# Swapping side chains in a nanobody against FliT

The target was the flagellar protein FliT from a Rhodocyclaceae bacterium.

Target sequence: MSAPAAVTQHYTQLAEQLEALAEASAQGDLERMQTLQSAHEATLQRIQRTPTATPSPQLATLIRRALDAIGAAAPHIERLQRDAQEEMAGARNQRKVSQSYR

Starting nanobody, numbered sequentially along the chain: QVKLQESGGGLVQPGGSLRLSCASSVPISTFLLAGWYRQAPGKQRELVAGISIDGVTYYADSVKGRFTISRDDAKNTVFLQMNSLTTEDTAVYYCNAYYFTRSGASTYWGQGTQVTVSS

In silico complex, binder last:
Amino acid sequence: MSAPAAVTQHYTQLAEQLEALAEASAQGDLERMQTLQSAHEATLQRIQRTPTATPSPQLATLIRRALDAIGAAAPHIERLQRDAQEEMAGARNQRKVSQSYR
Amino acid sequence: QVKLQESGGGLVQPGGSLRLSCASSVPISTFLLAGWYRQAPGKQRELVAGISIDGVTYYADSVKGRFTISRDDAKNTVFLQMNSLTTEDTAVYYCNAYYFTRSGASTYWGQGTQVTVSS
Repeated sequence: MSAPAAVTQHYTQLAEQLEALAEASAQGDLERMQTLQSAHEATLQRIQRTPTATPSPQLATLIRRALDAIGAAAPHIERLQRDAQEEMAGARNQRKVSQSYR
Repeated sequence: QVKLQESGGGLVQPGGSLRLSCASSVPISTFLLAGWYRQAPGKQRELVAGISIDGVTYYADSVKGRFTISRDDAKNTVFLQMNSLTTEDTAVYYCNAYYFTRSGASTYWGQGTQVTVSS
């Protein structure tokens, strides 16, 4: 596989994995999010090891897909991270009574 | 913890320019993707521009030719140069980075900077 085709394949994998992450995060499926994390790691390492990408309309579209997926996932990931941090802070600090309806 | 801070927003007249900065507390050489998003009142957050670690860029059609995303690894900053602004560009602008760690991939968002285009 040529270097330009390999770069395109790696970014395609990244976009697909981030789209799956957005779905899992919206559902709160933490187990699936963890499974996707290993696949992300391998794809990112392949991108880092592949030499300079040549600009193309195909790569620009794939960057858009990946960033759209990140944007879609982000509110859910931020909420999950905030909830975990508040649980740790709530154990040590005073909190509003907002936890009464959990 | 990674911290992103947007700056450079403000009030500008139509046709004007602004340069937004997204400063990072860690080296941006670890950021595989970075993007600028915007959210106008009552609307969904939308992707405006993106850049990969390899310098591959994307621009939304509504800003293509007017906005330029860039990164400066020495300054740990991602920039968005915005030219020929219109009232349709009024929004809170957020930067985001997607980065690789040994424990997996993570995202970070800044708190946003307001851009207001009005006469």

All structures and outcomes here were computed, and none was measured by experiment.

## 1. G50L+I53Y

With G50L+I53Y, the binder was predicted to rank far below the incumbent, here the starting design. In its CDR2 loop, Gly50 had only grazed target Leu67, and Ile53 target Gln48. Both swaps added bulk that may not have fitted, but the mutant had no reliable pose to explain the loss.

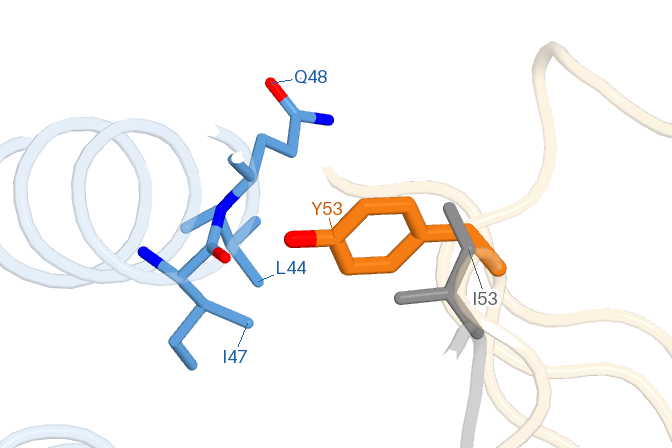
I53Y near target Leu44, Ile47 and Gln48, with the old side chain gray, the new one orange and target residues blue. These views use one predicted model apiece and draw its polar contacts as dashes; some don't hold up in repeat predictions, and the text doesn't count them.

## 2. S52Y+S103R

Given S52Y+S103R, the binder was expected to bind far less readily. Ser52 in CDR2 had packed against target Tyr11 and hydrogen-bonded to it, while Ser103 in CDR3 had skimmed target Gln37 and Glu41. No dependable pose emerged, so crowding beside Tyr11 was only a possible cause.

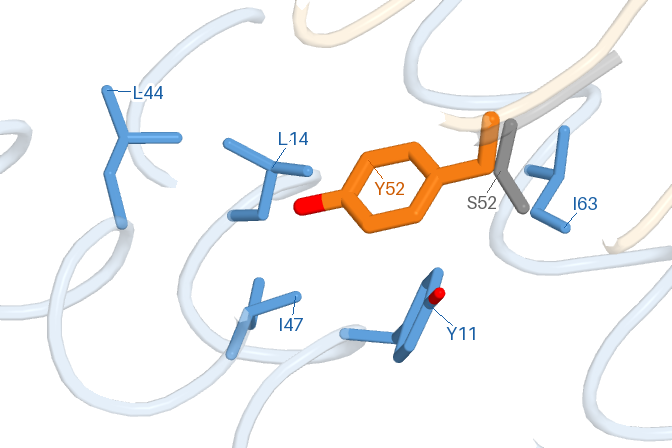
S52Y with target Tyr11, Leu14, Leu44, Ile47 and Ile63.

## 3. L32F+A105G

The binder bearing L32F+A105G was predicted to stick about as well as the incumbent, which stayed in place. In CDR1, Phe32 kept the leucine's contact with target Leu44 and added Gln48. In CDR3, Gly105 lacked the methyl group that had rested on target His40, and framework Tyr37 stopped packing on target Leu67. Gains and losses may have cancelled.

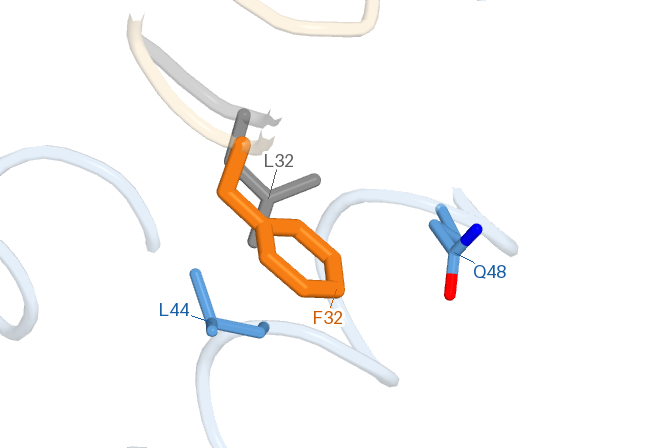
L32F with target Leu44 and Gln48.

## 4. A34Y+S106G

The computed change in binding for A34Y+S106G was an increase, and this mutant became the incumbent. Position 34 in CDR1 only brushed target Leu67 before and after, and position 106 in CDR3 had no steady contact in either form.

Instead, the pose shifted. Binder Leu32 gained packing on target Leu14, Asp54 on target Ile47 and Val56 on target Tyr11. Framework Tyr37 lost its hold on target Leu67, and framework Leu47 left target Arg64. The benefit seemed indirect, perhaps from reshaped loops, and could not be assigned to either swap.

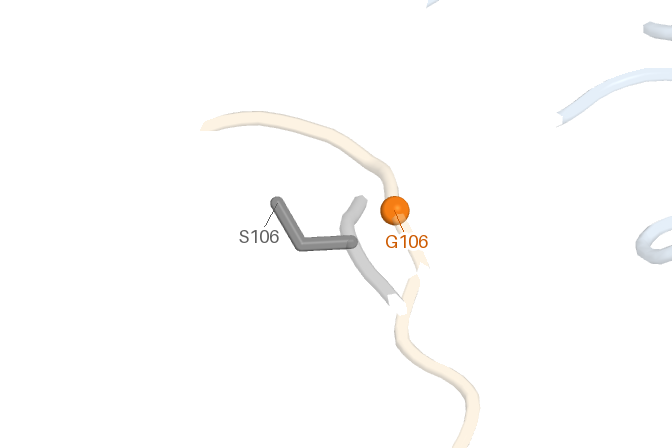
S106G, with the old binder laid onto the new pose and no target residue near enough to draw.

## 5. D54I+T101M

Mutant D54I+T101M had far lower predicted affinity than the incumbent. Asp54 in CDR2 had lain against target Ile47 and Pro51, whereas isoleucine met Tyr11, Ile47 and Gln48. In CDR3, a glancing contact with target Gln37 became a hydrogen bond from the Met101 backbone. These contacts did not explain so large a loss.

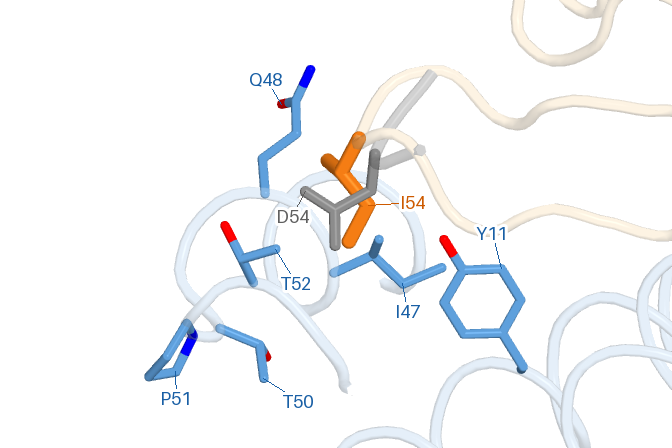
D54I with target Tyr11, Ile47, Gln48 and Pro51.

## 6. V56I+T101R

The modelled outcome of V56I+T101R was a loss of binding. In CDR2, Ile56 touched the same target residues as valine: Tyr11, Leu59 and Ile63. Arg101 reached target Leu44, where threonine had just brushed Gln37. Bringing a charge near a leucine may have been costly, though neither swap was isolated.

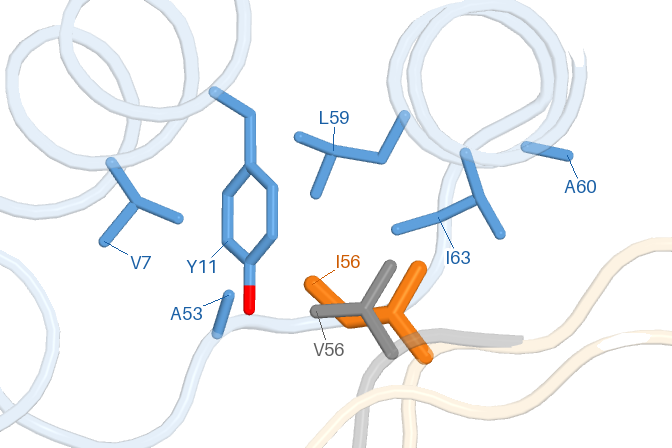
V56I with target Tyr11, Leu59 and Ile63.

## 7. L33I+G104T

With L33I+G104T, the binder was predicted to rank below the incumbent. Leu33 in CDR1 had packed against target Ala66 and Leu67, but isoleucine, which branches closer to the backbone, kept only Leu67. Thr104 in CDR3 grazed target Gln37 and Gln81, where glycine had made no steady contact. The backbone of binder Thr101 gained a hydrogen bond to target Gln37, apparently too little to compensate.

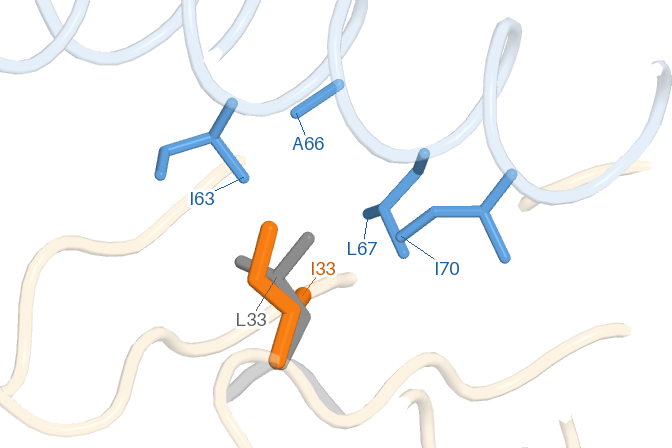
L33I with target Ile63, Ala66, Leu67 and Ile70.

## 8. L32N+F100H

Carrying L32N+F100H, the binder was expected to bind far less readily. Leu32 had rested on target Leu14, and Phe100 in CDR3 on target Leu21, Leu36, Gln37 and His40. In a shifted pose, Asn32 lay against target Leu44 and His100 against Glu41 and Leu44.

Binder Tyr37 and Tyr98 gained hydrogen bonds, but Leu33 lost target Ala66 and Asp54 lost target Ile47. Polar side chains were probably poor substitutes on these leucine-rich surfaces.

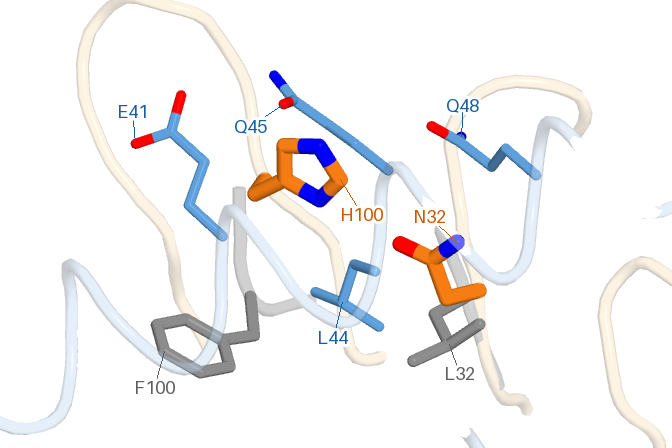
F100H+L32N with target Glu41, Leu44, Gln45 and Gln48, the old binder laid onto the new pose.

## 9. S52I+R102H

The binder bearing S52I+R102H was predicted to stick far worse than the incumbent. Ile52 packed against target Tyr11 and Ile63 but had no hydroxyl to bond with Tyr11. In CDR3, His102 gave up the arginine's salt bridge to target Glu41. Binder Leu33, Asp54 and Val56 also lost packing, although Trp109 gained a hydrogen bond to target Glu78. Together with S52Y, this suggested little room at position 52.

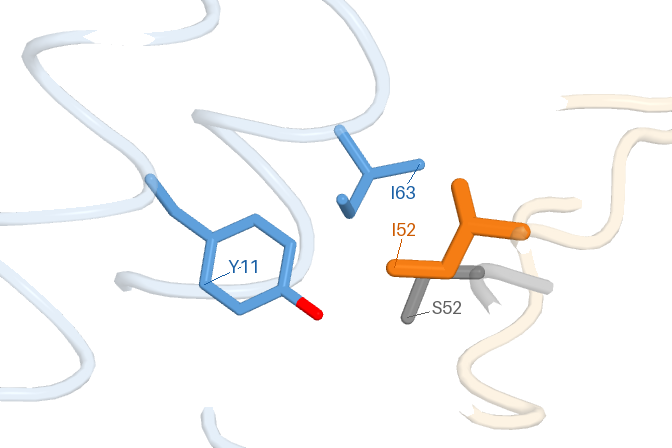
S52I with target Tyr11 and Ile63.

## 10. D54T+G104Q

The computed change in binding for D54T+G104Q was negligible, and the incumbent stood. Thr54 kept the aspartate's packing on target Ile47, left Pro51 and hydrogen-bonded to Tyr11. Gln104 hardly reached target Gln37. Meanwhile binder Phe100 slipped off target Leu21 and Leu36, which may have offset the new bond.

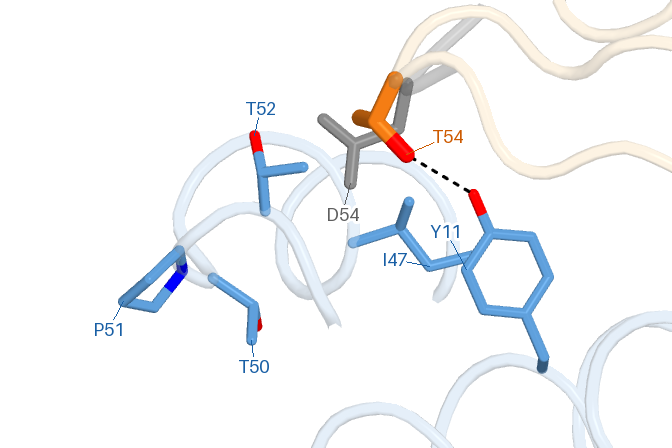
D54T with target Tyr11, Ile47 and Pro51.

## 11. D54S+V56I

Mutant D54S+V56I had lower predicted affinity than the incumbent. Ser54 hydrogen-bonded to target Tyr11 and, through its backbone, to target Thr52, but lost the aspartate's packing on Ile47 and Pro51. Ile56 again found no new partner. The added bonds may not have repaid the lost packing.

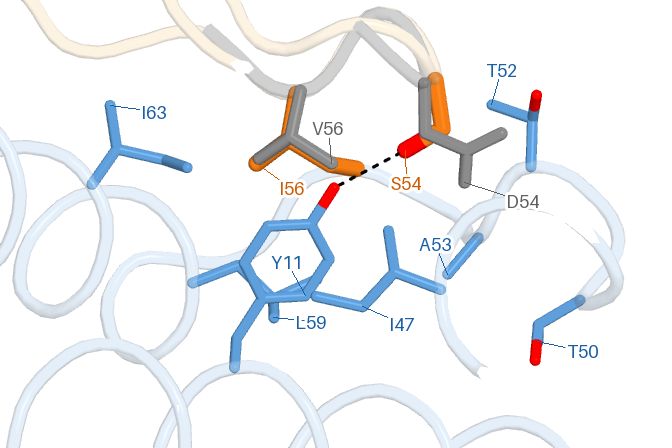
V56I+D54S with target Tyr11, Ile47, Thr52, Leu59 and Ile63.

## 12. L33Y+F100L

The modelled outcome of L33Y+F100L was weaker binding. Tyr33 extended beyond target Ala66 and Leu67 to Tyr11, Leu18, Ile63 and Ile70. Leu100 kept target Gln37 and His40 and added Glu41, but lost Leu21 and Leu36. Either the missing phenyl ring or a tyrosine hydroxyl buried in largely nonpolar surroundings could have outweighed the broader contact.

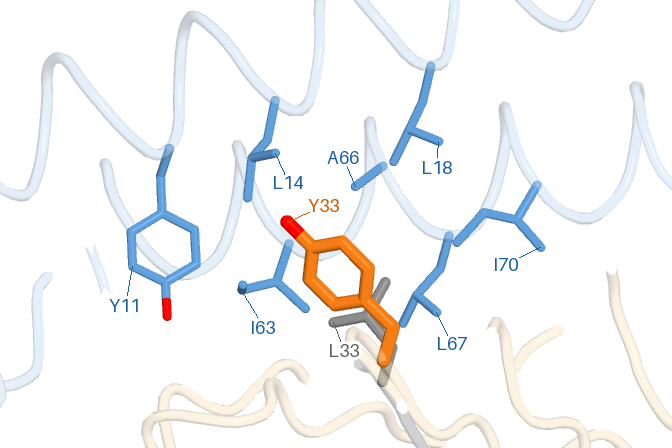
L33Y with target Tyr11, Leu18, Ile63, Ala66, Leu67 and Ile70.

## 13. D54N+V56I

With D54N+V56I, the binder was predicted to rank alongside the incumbent, which was retained. Asn54 exchanged the aspartate's packing for hydrogen bonds to target Tyr11 and the backbone of target Ile47 and Thr50. Ile56 kept the valine's partners, and the binder's Thr101 backbone bonded to target Gln37.

Only position 54 distinguished this mutant from D54S+V56I, so asparagine appeared preferable to serine, perhaps because its amide reached further.

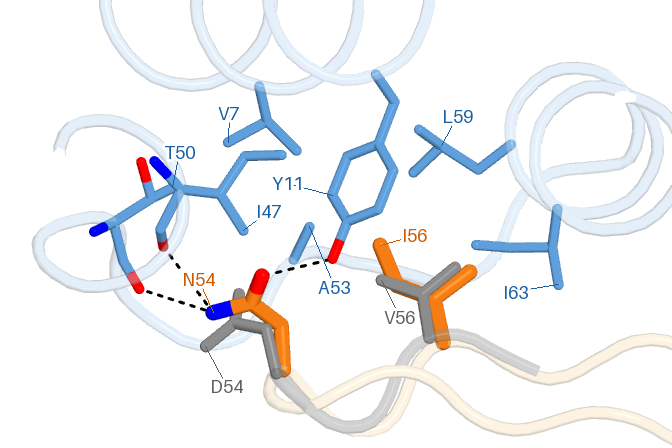
D54N+V56I with target Tyr11, Ile47, Thr50, Leu59 and Ile63.

## 14. D54N+F100L

Given D54N+F100L, the binder was expected to bind less readily. Asn54 hydrogen-bonded to target Tyr11 and the Ile47 backbone while still packing on Ile47, and framework Leu47 regained target Arg64. Leu100 again fell short of target Leu21 and Leu36. Since D54N had been tolerated alongside V56I, losing the phenylalanine was the likelier cause.

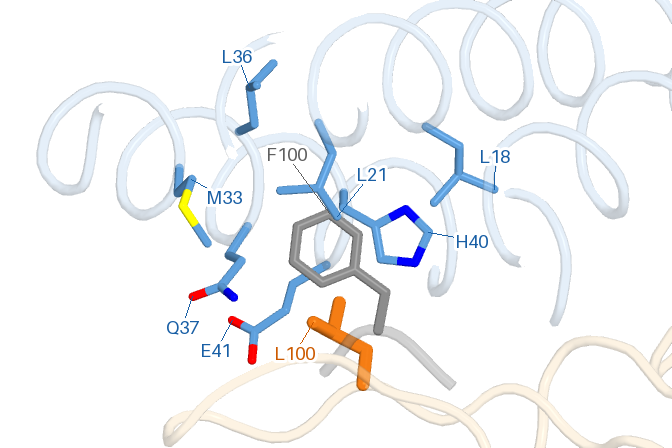
F100L with target Leu21, Leu36, Gln37, His40 and Glu41.

## 15. Y58I+T101H

The binder bearing Y58I+T101H was predicted to stick about as well as the incumbent and did not replace it. In CDR2, Ile58 kept the tyrosine's contacts with target Ala60 and Ile63 but not Arg64. His101 found no steady partner, where threonine had grazed target Gln37.

The pose shifted, parting binder Ser52 from target Tyr11 and Leu33 from target Ala66. In possible compensation, binder Tyr37 recovered its hold on target Leu67, and Leu32 met target Ile47.

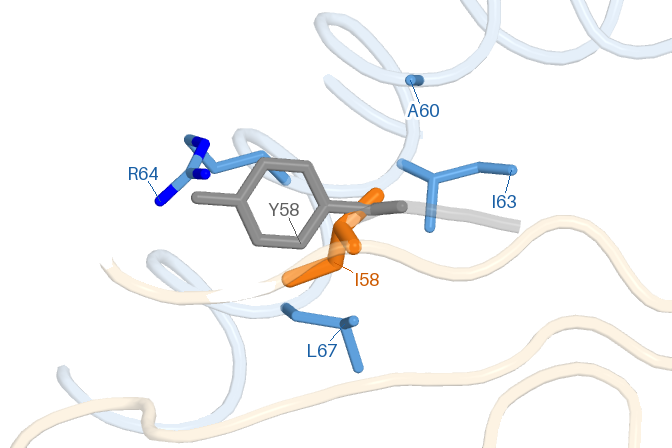
Y58I with target Ala60, Ile63, Arg64 and Leu67.

## 16. L32I+V56Y

The computed change in binding for L32I+V56Y was an increase, making this mutant the incumbent. Ile32 packed against target Leu44 and Ile47 instead of Leu14. Tyr56 kept target Tyr11, Leu59 and Ile63, added Val7 and Pro55, and hydrogen-bonded to the backbone of target Ala53. Binder Asp54 traded packing on target Ile47 for a bond to Tyr11.

A ring tipped with a hydroxyl plausibly suited this nonpolar patch edged by exposed backbone, although L32I may have shared the credit.

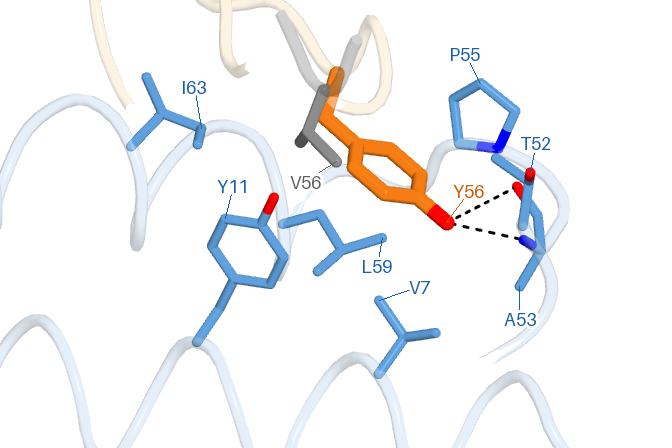
V56Y with target Val7, Tyr11, Ala53, Pro55, Leu59 and Ile63.

## 17. D54N+Y56G

Mutant D54N+Y56G had lower predicted affinity than the incumbent. Asn54 kept the bond to target Tyr11, packed against it and added bonds to the backbone of target Ile47, Thr50 and Ala53. Binder Thr107 also met target Ile70. Gly56, however, only skimmed target Ala53, Leu59 and Ile63. The extra contacts apparently could not replace the surface that the tyrosine had covered.

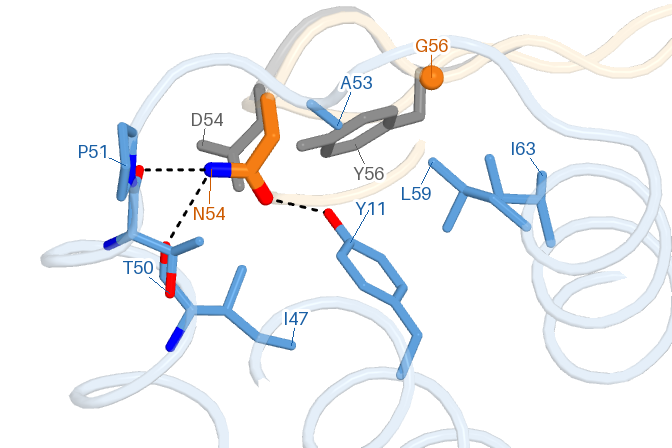
Y56G+D54N with target Tyr11, Ile47, Thr50, Ala53, Leu59 and Ile63.

## 18. Y98S+R102I

The modelled outcome of Y98S+R102I was a gain in binding, and the mutant took over as the incumbent. In CDR3, Ser98 kept target Ile70 but released the tyrosine's other partners, Leu18 and His40. Ile102 gave up the salt bridge to target Glu41, instead packing on Ser38 and bonding through its backbone to Gln37.

Binder Phe100 now reached target Leu18, and Ile32 reached target Leu14. The smaller residue at 98 may have made room for them, though the two swaps were not separated.

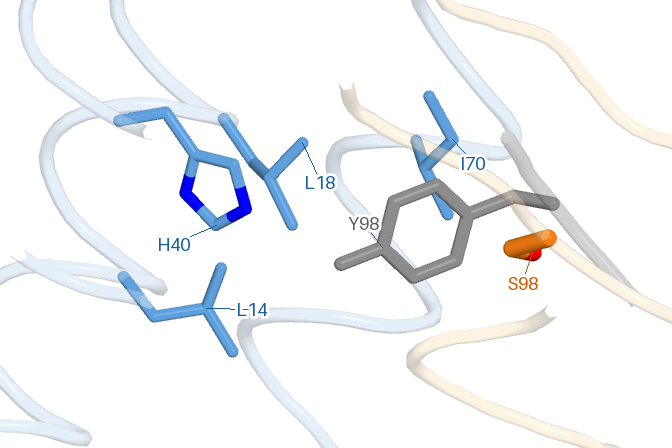
Y98S with target Leu14, Leu18, His40 and Ile70.

## 19. D54N+Y58R

With D54N+Y58R, the binder was predicted to rank far below the incumbent. Asp54 had only brushed target Tyr11 and Ile47, whereas Tyr58 had packed against target Ala60, Ile63 and Arg64 and hydrogen-bonded to Arg64. The mutant had no trustworthy pose. Repulsion between Arg58 and target Arg64 was a plausible cause, since uncharged isoleucine had been tolerated earlier.

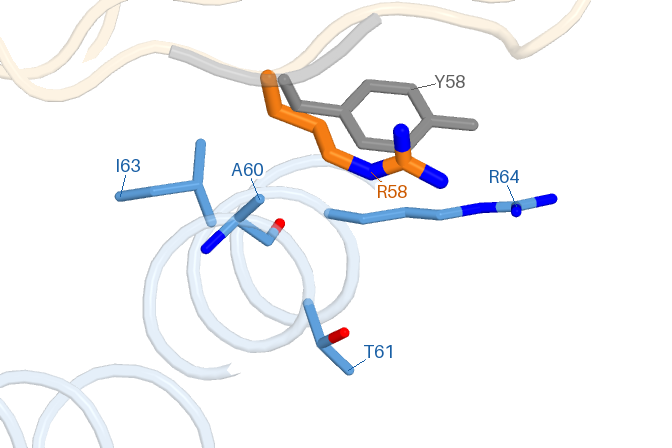
Y58R with target Ala60, Thr61, Ile63 and Arg64.

## What the predictions favored

The best design came from mutant 18 and carried L32I+A34Y+V56Y+Y98S+R102I+S106G. Its predicted binding was far better than that of the start, and its interface was modelled with confidence.

Final sequence: QVKLQESGGGLVQPGGSLRLSCASSVPISTFILYGWYRQAPGKQRELVAGISIDGYTYYADSVKGRFTISRDDAKNTVFLQMNSLTTEDTAVYYCNASYFTISGAGTYWGQGTQVTVSS

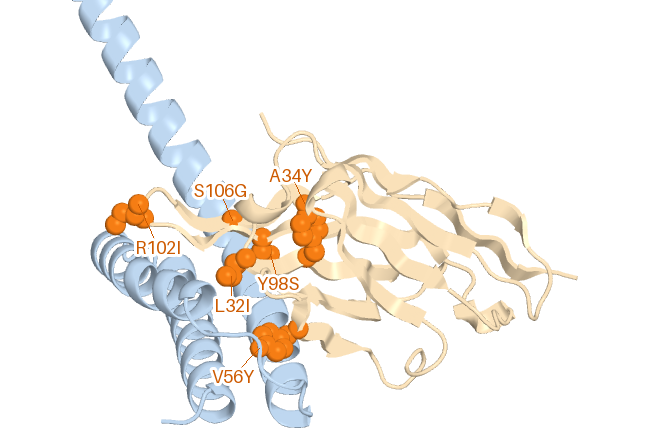
The whole final complex, with the target pale blue, the binder pale orange and side chains that differ from the start as orange spheres.

The predictions favored two aromatic anchors on the target's helices. Binder Tyr56 covered target Val7, Tyr11, Leu59 and Ile63 and bonded to the Ala53 backbone. Binder Phe100 lay among target Leu14, Gln17, Leu18, Leu21, Leu36, Gln37 and His40, helped perhaps by a small residue at binder position 98.

Around these, the models favored a hydrophobic residue at 32 for target Leu14, leucine at 33 for target Ile63, Ala66 and Leu67, and a small serine at 52 for target Tyr11. An uncharged residue suited position 58 beside target Arg64. Framework Leu47 packed on target Arg64 and Leu67, and Thr107 on target Ile70 and Ala74. Isoleucine at 102 served without a salt bridge, while Tyr34 and Gly106 seemed to act indirectly.

The swaps to avoid, judged only from paired changes, were bulk at 52, glycine at 56, arginine at 58, asparagine at 32, and leucine or histidine at 100. Extra hydrogen bonds at 54 never came with a predicted gain unless Tyr56 was introduced too. Overall, the predictions favored well-fitted nonpolar packing, with hydrogen bonds in support.